Binder edits against a cupin domain-containing protein from Actinomycetota

A tryptophan on a β-strand was the landmark of the site on this target, a cupin domain-containing protein from Actinomycetota. The sequence shown may be only one domain of the protein. The binder was a 67-residue minibinder.

Target sequence: MNIYDVELTRDDDDPEGYDAGYLRLGPLLGSERIGATVYELKRGNSNCPYHYEYGNEEWLLVLSGRLTVRHPGGETELGPGDLASFPNGPDGAHKLTNKSEELARLVMFSTKVDPSMAVYPDSNKIAAWPQPGAGDDKIMVRRESNVDYWDREVD

Starting design: GVKILKFDIDDDDISAPLSMTESNDDDGDDDDTLTLILYRKDGKAYLLVILTDENGKSESIIFNLTR

Co-folded model of the target and the binder:
């Protein structure tokens, strides 16, 4: 398999601005503990909203094209062979966008820790992912949904 | 913060490995970590990705980055 040319999946229902081709490599490479996903972005698109994580670190390798990384320090344009790391917490926040005229292909690597959390500062959301198969315990909420620890415990 | 390492995959003159590890620098050294190593062998470019757990056990994958 050639990661530069391998066919990717594109979902028909991606929202405007988030049309991304993708292929998860972990199952194909027999990796149980390393997350790896190839993405391909057309002009003007991002793979994910601006976010940071607790539990998992993430890394980026640019394979081809030009990719703009938004991060707490501003925006940085990356090209083929460039690497970036995104640590846990707000300092690792990122959004990857193709602002160029050509396709951009990249790989995201991650740890695969459960439970984990993600925070989306632009849309004021926080998510928790307890483990595979957790059902309704997987949740995404607005920050302002925060409640007191004792709320509804002392009727 | 976000750390960036620039590497020219097409530069034939690069012979030494470039490595980058993100670890928890705030004394949380019980976490899994990733180490990424870009290197050349026999004119081909490779990326080695290594996960190391808190017990020092590791899992790795290798990508051939040559087109």
């Amino acid at each position: 398999m050639n990661i530069y040319d391998v066919e990717l999946t594109r979902d028909d229902d991606d929202p405007e601005g988030y049309d991304a081709g993708y292929l998860r490599l972990g199952p194909l490479l027999g990796s149980e503990r390393i997350g790896a996903t190839v993405y391909e972005l057309k002009r003007g698109n991002s793979n994910c909203p601006y976010h940071y994580e607790y539990g998992n670190e993430e890394w980026l390798l640019v394979l081809s094209g030009r990719l703009t990384v938004r991060h707490p320090g501003g925006e940085t344009e990356l090209g083929p062979g460039d690497l970036a790391s995104f640590p846990n917490g707000p300092d690792g926040a990122h959004k990857l966008t193709n602002k160029s005229e050509e396709l951009a292909r990249l790989v995201m690597f991650s740890t695969k820790v459960d439970p984990s959390m993600a925070v989306y500062p632009d849309s004021n959301k926080i998510a928790a992912w307890p483990q595979p198969g957790a059902g309704d315990d997987k949740i995404m909420v607005r920050r302002e949904s925060n409640v007191d620890y004792w709320d509804r415990e002392v009727d | 913060g976000v750390k960036i390492l620039k590497f020219d995959i097409d530069d034939d003159d690069i012979s030494a490995p470039l490595s980058m590890t993100e670890s928890n620098d705030d004394d949380g050294d019980d976490d899994d970590t990733l180490t990424l190593i870009l290197y050349r062998k026999d004119g081909k470019a490779y990326l080695l990705v290594i996960l190391t757990d808190e017990n020092g056990k590791s899992e790795s994958i290798i990508f051939n980055l040559t087109r």

Every structure and every verdict on binding here came from prediction, with no experimental measurement.

In the starting model, that tryptophan, target W59, met binder M20, E22, L34 and L36. Target I34, L83 and F109 offered further nonpolar surface, and the binder's first strand paired with the target backbone at L83 and S85. All edits were in the binder, and each mutant was built from, and compared with, the best design so far.

1. The first mutant combined L to V at position 34 with R to M at position 67. Binder L34 had touched target E57, W59, F109, S110 and T111, and R67 had rested on target Y4. Predicted affinity decreased, and the starting design was kept. The complex could not be modelled reliably. Valine may be too short for this pocket, but either edit could have been responsible.

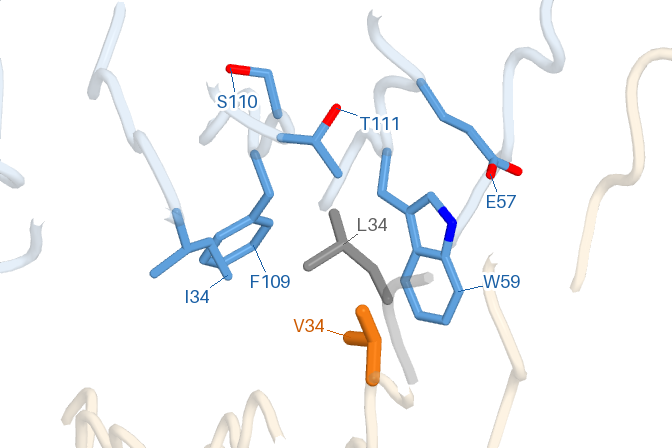
L to V at position 34 near target W59, F109 and T111, with the old side chain gray, the new one orange and target residues blue. Dashes in these pictures mark polar contacts in a single prediction; the text follows the consensus of the predictions, so the two can differ.

2. L to K at position 34, beside target W59 and F109, was paired with L to F at position 65, where leucine had touched target L61 and formed a backbone hydrogen bond with target Y4. The mutant underperformed in silico and was dropped. Its placement was uncertain. Burying a charge among aromatic rings is generally costly, although lysine's effect was not isolated.

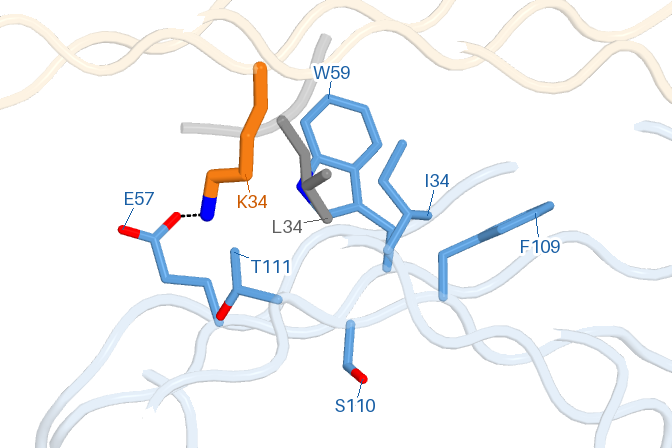
L to K at position 34, with target E57, W59 and F109.

3. L to A at position 51 shortened a third-strand side chain that had contacted target R33, I34 and T111. Predicted affinity increased, and this became the best design so far. Alanine kept R33 and I34 but lost T111, while binder I61 reached target L29 and binder E59 settled against target E32. Some polar bonds disappeared elsewhere, so the contacts did not clearly explain the gain.

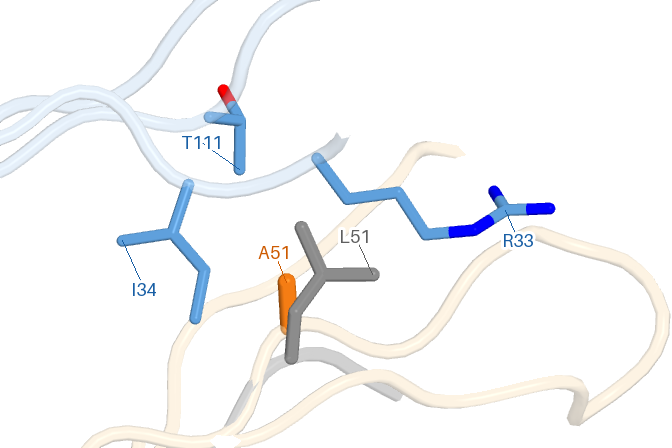
L to A at position 51, with target R33, I34 and T111.

4. A to P at position 51 replaced the new alanine, which lay against target R33 and I34. The edit was expected to reduce affinity sharply, and alanine stayed. No dependable binding geometry emerged. Proline lacks a backbone amide hydrogen and probably disrupted the strand.

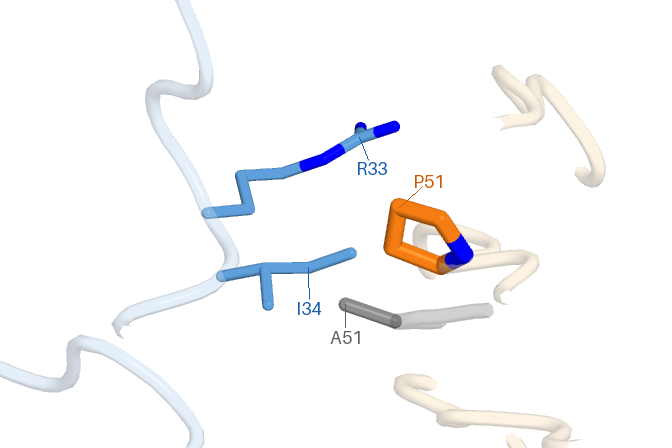
A to P at position 51, with target R33 and I34.

5. L to T at position 34 was made alone, at the leucine lying against target W59, F109 and T111. Predicted affinity fell steeply, and the mutant was discarded. The model could not place the binder with confidence. Threonine is short and polar, so this result, like those with valine and lysine, suggested a need for leucine's nonpolar reach.

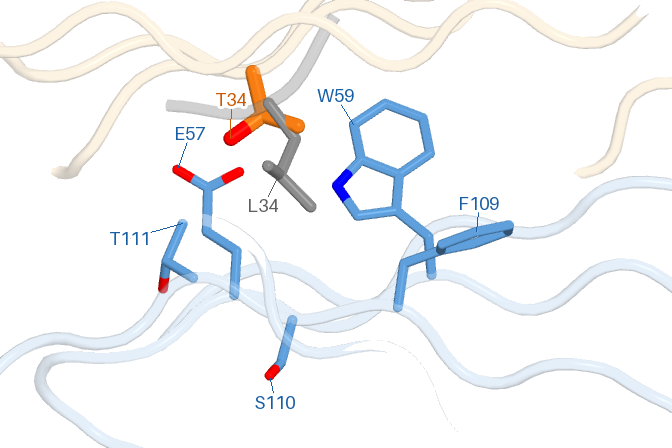
L to T at position 34, with target W59, F109 and T111.

6. A to L at position 45 altered a third-strand residue with no consistent target contact. The mutant outperformed the best design so far in silico and replaced it. Leucine made no lasting contact either, but binder K6 and F7 regained hydrogen bonds with target E77 and D82. The effect was presumably indirect, perhaps through firmer packing within the binder.

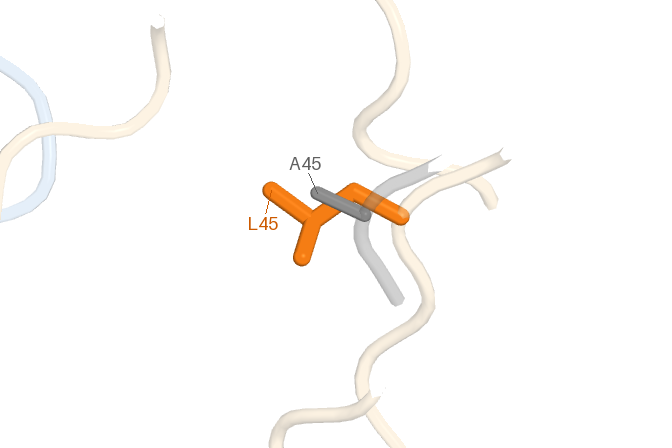
A to L at position 45, with no target residue near enough to draw.

7. D to L at position 31 accompanied V to A at position 49. Binder D31 had touched target G55, and V49 had sat against target I34 and F109. A large decrease in predicted affinity ruled out the pair. Both new residues only grazed those partners, and the salt bridge from binder D32 to target R33 was among the other losses. Alanine may have left a cavity, though the loop edit could also have contributed.

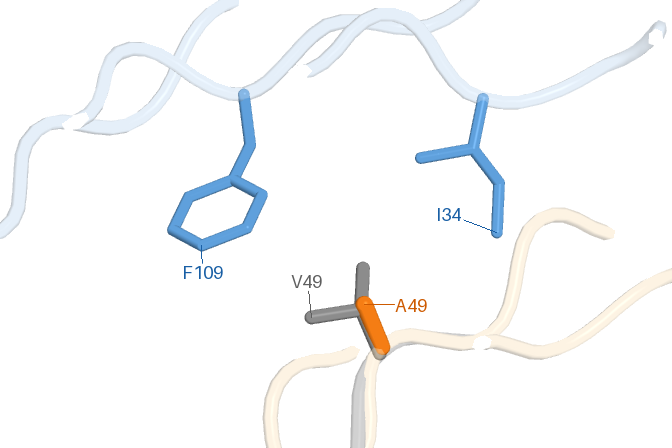
V to A at position 49, with target I34 and F109.

8. L to Y at position 47 changed a third-strand residue resting on target F109. This mutant underperformed badly in silico and was not retained. Its binding mode was unresolved. The larger ring and its hydroxyl probably did not fit the nonpolar space between the two proteins.

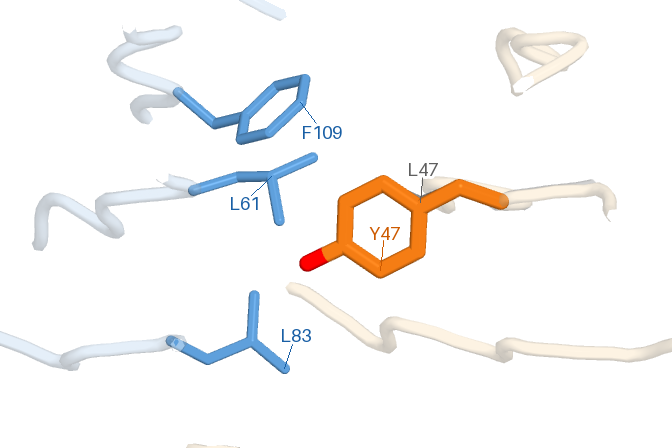
L to Y at position 47, with target L61, L83 and F109.

9. F to V at position 7 was combined with I to V at position 61. Binder F7 had touched target G81 and bonded through its backbone to target D82, while I61 had contacted target L29 and I34. The pair was expected to reduce affinity and was set aside. The D82 bond and I34 contact survived, but G81 and L29 were lost, as was the salt bridge from binder D32. Smaller side chains likely covered too little surface.

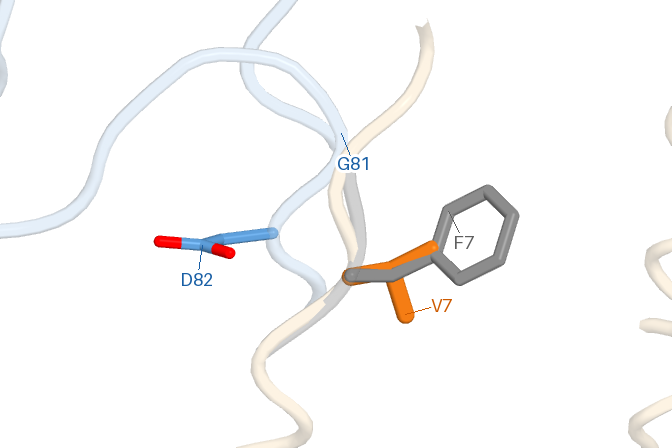
F to V at position 7, with target G81 and D82.

10. D to S at position 31, next to target G55, came with L to I at position 34, in the pocket by target W59 and F109. Predicted affinity decreased greatly, so neither was kept. Serine had no stable partner. Isoleucine retained target W59, S110 and T111 but lost F109 and E57, including the backbone hydrogen bond. Shape may therefore matter here as well as hydrophobicity, although the serine confounded the comparison.

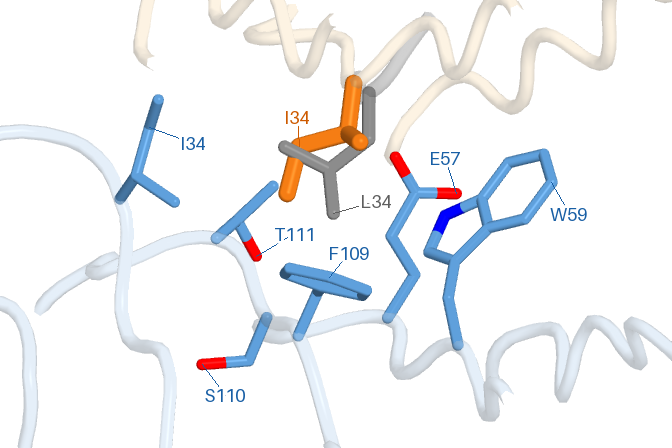
L to I at position 34, with target E57, W59 and F109.

11. L to Y at position 5 and I to L at position 9 were made together. Binder L5 had paired with and leaned on target L83, and I9 had touched target P80 and G81. The combination was expected to enhance affinity, and both edits were carried forward. Tyrosine kept the L83 interactions and also reached target W59, while L9 kept the same partners. The added aromatic contact was a plausible cause, though it was not tested separately.

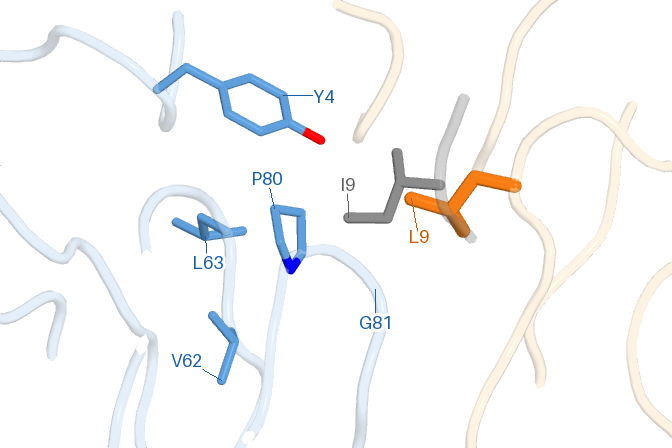
I to L at position 9, with target residues including P80 and G81.

12. V to P at position 49, against target I34 and F109, was paired with N to D at position 64, which had only brushed target I3. The mutant underperformed in silico, leaving the best design so far unchanged. Proline kept both partners, and D64 formed backbone hydrogen bonds with target M1 and I3 and touched target N2. Several contacts near the binder's N-terminus were lost. Strand distortion by proline may have outweighed the new pairing.

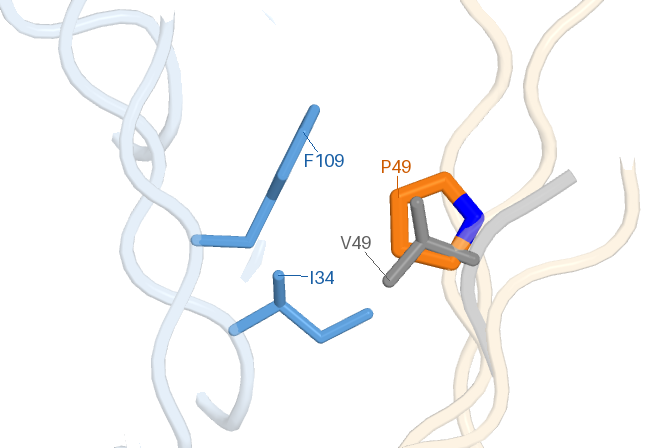
V to P at position 49, with target I34 and F109.

13. E to D at position 22 shortened a loop residue that by then had no persistent target contact. Predicted affinity was essentially unchanged, and glutamate was retained. Aspartate also stayed clear of the target, consistent with a position that contributed little.

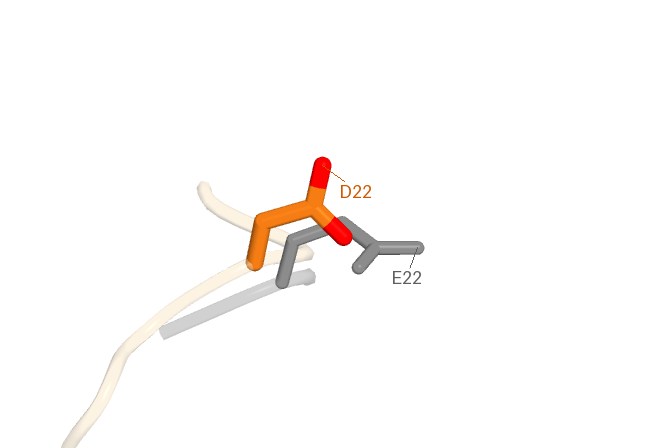
E to D at position 22, with no target residue in drawing range.

14. F to Y at position 7 added a hydroxyl to a ring that now lay on target L83. The two designs performed comparably in silico, and phenylalanine stayed. Tyrosine kept that contact and showed a backbone hydrogen bond to target D82. The hydroxyl apparently added little.

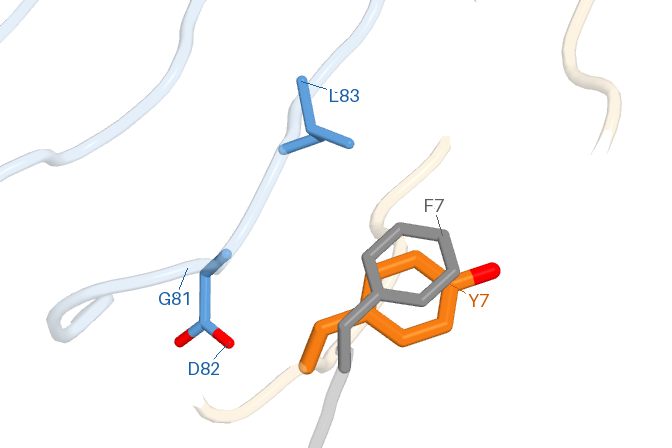
F to Y at position 7, with target G81, D82 and L83.

15. M to L at position 20, on target W59, was combined with A to M at position 51, beside target R33 and I34. No appreciable change in affinity was expected, and the edits were not adopted. Both residues kept their partners. Position 51 seemed to tolerate a long, flexible side chain, so small size alone was unlikely to explain alanine's earlier gain.

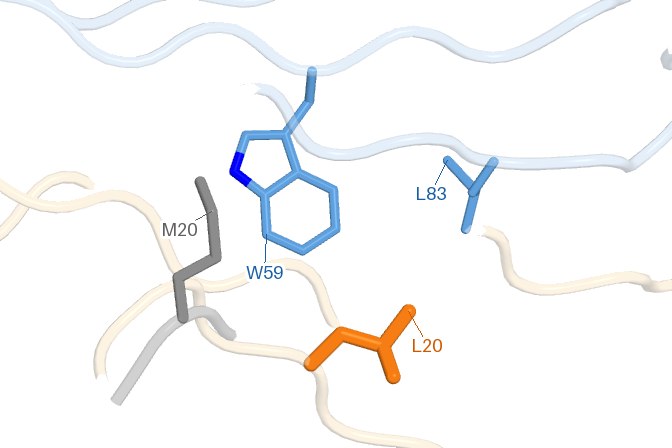
M to L at position 20 near target W59 and L83, with the old binder laid onto the new pose.

16. V to A at position 49 was paired this time with I to F at position 61. Binder V49 had contacted target I34 and F109, and I61 had contacted target L29 and I34. Predicted affinity decreased, and the mutant was rejected. Phenylalanine added target S31, but alanine lost F109 and scarcely reached I34. As in mutant 7, binder L34 lost target T111, suggesting that valine helped support the nonpolar core.

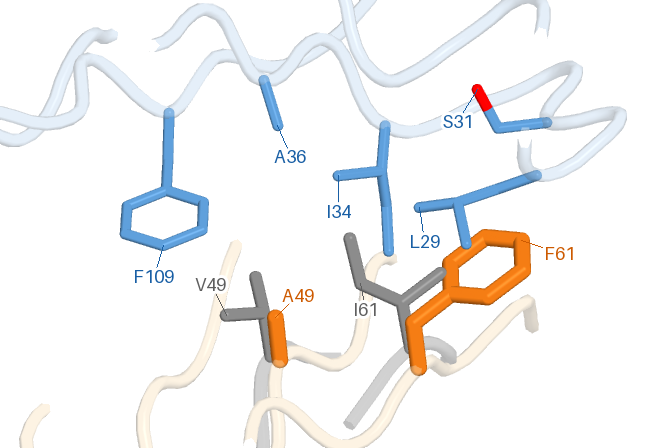
I to F at position 61 and V to A at position 49, with target L29, S31, I34 and F109.

17. L to F at position 38, which had no regular target contact, came with N to D at position 64, at the fringe of target I3. This mutant outperformed its parent in silico and became the best design so far. F38 reached target L61. D64 again paired with the backbone of target M1 and I3, and binder T66 bonded to target N2, while binder L65 lost its bond to target Y4. Added nonpolar contact and strand pairing may both have helped.

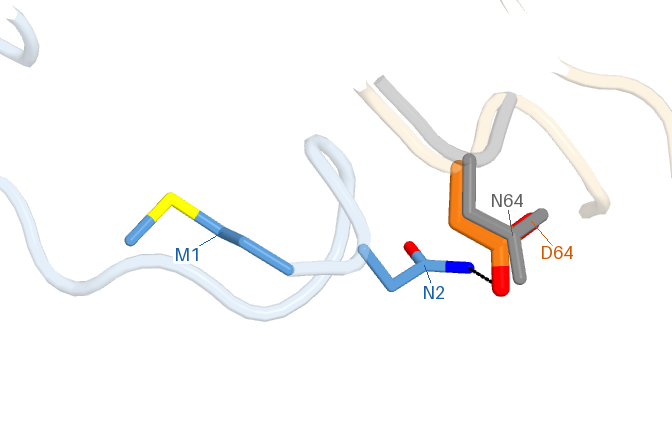
N to D at position 64, with target M1 and N2.

18. A to V at position 51, beside target R33 and I34, was combined with I to L at position 61, against target L29 and I34. Predicted affinity held about level, and neither edit was carried forward. Both kept their partners and leucine added target S31, but binder D53 lost its salt bridge to target R33. These small changes may have offset each other.

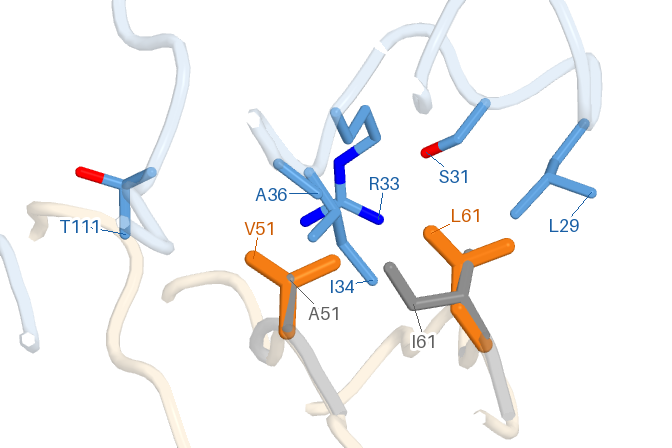
I to L at position 61 and A to V at position 51, with target L29, S31, R33 and I34.

19. L to V at position 9, by target G81, accompanied L to K at position 36, where leucine had lain against target W59 and L83. The pair was expected to reduce affinity severely and was discarded. No trustworthy arrangement of the complex was found. A charge on this nonpolar patch was the likelier cause, although the edits were not separated.

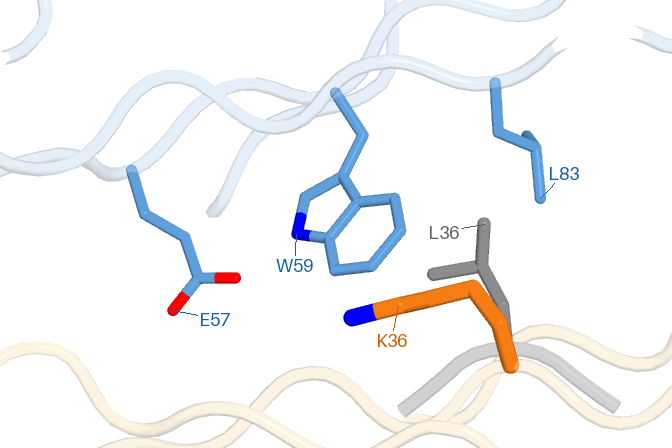
L to K at position 36, with target E57, W59 and L83.

Mutant 17 was the best design overall, with a confidently modelled interface and a predicted affinity far above that of the start. It carried Y5, L9, F38, L45, A51 and D64.

Final design: GVKIYKFDLDDDDISAPLSMTESNDDDGDDDDTLTLIFYRKDGKLYLLVIATDENGKSESIIFDLTR

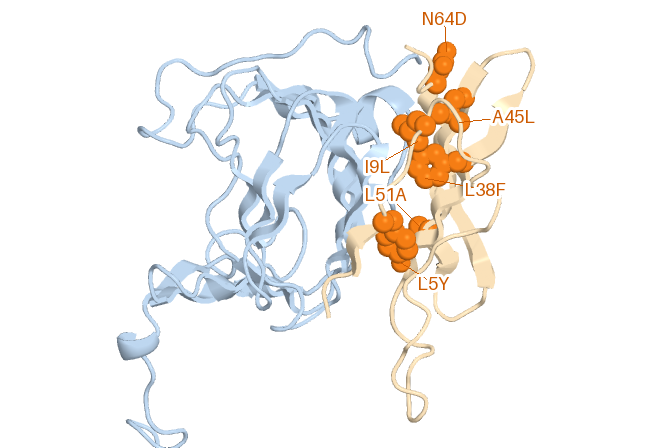
The final complex, with the target pale blue, the binder pale orange and side chains that differ from the start as orange spheres.

For this target, the predictions favored a closely fitted nonpolar face over target W59, F109, I34 and L83. On the binder, that meant leucine at positions 34 and 47 and, on evidence from paired edits, leucine at 36 and valine at 49. Isoleucine or leucine suited position 61, and F63 covered target I3, L25, L29 and F109 in the final model. Position 51 improved with alanine and appeared to tolerate valine or methionine. Leucine was preferred to alanine at 45 despite lying off the interface.

Around this core, the favored designs had aromatic residues at binder positions 5, 7 and 38, and backbone pairing with target L83 and S85 on one side and target M1 and I3 on the other. Binder D32 and D53 met the charge of target R33, and binder K6 met that of target D82. The predictions argued against proline in the third strand, polar or charged residues at 34 and 36, β-branched residues at 34, tyrosine at 47 and alanine at 49. Replacing binder D31 also coincided with large predicted losses, though it was never tested alone.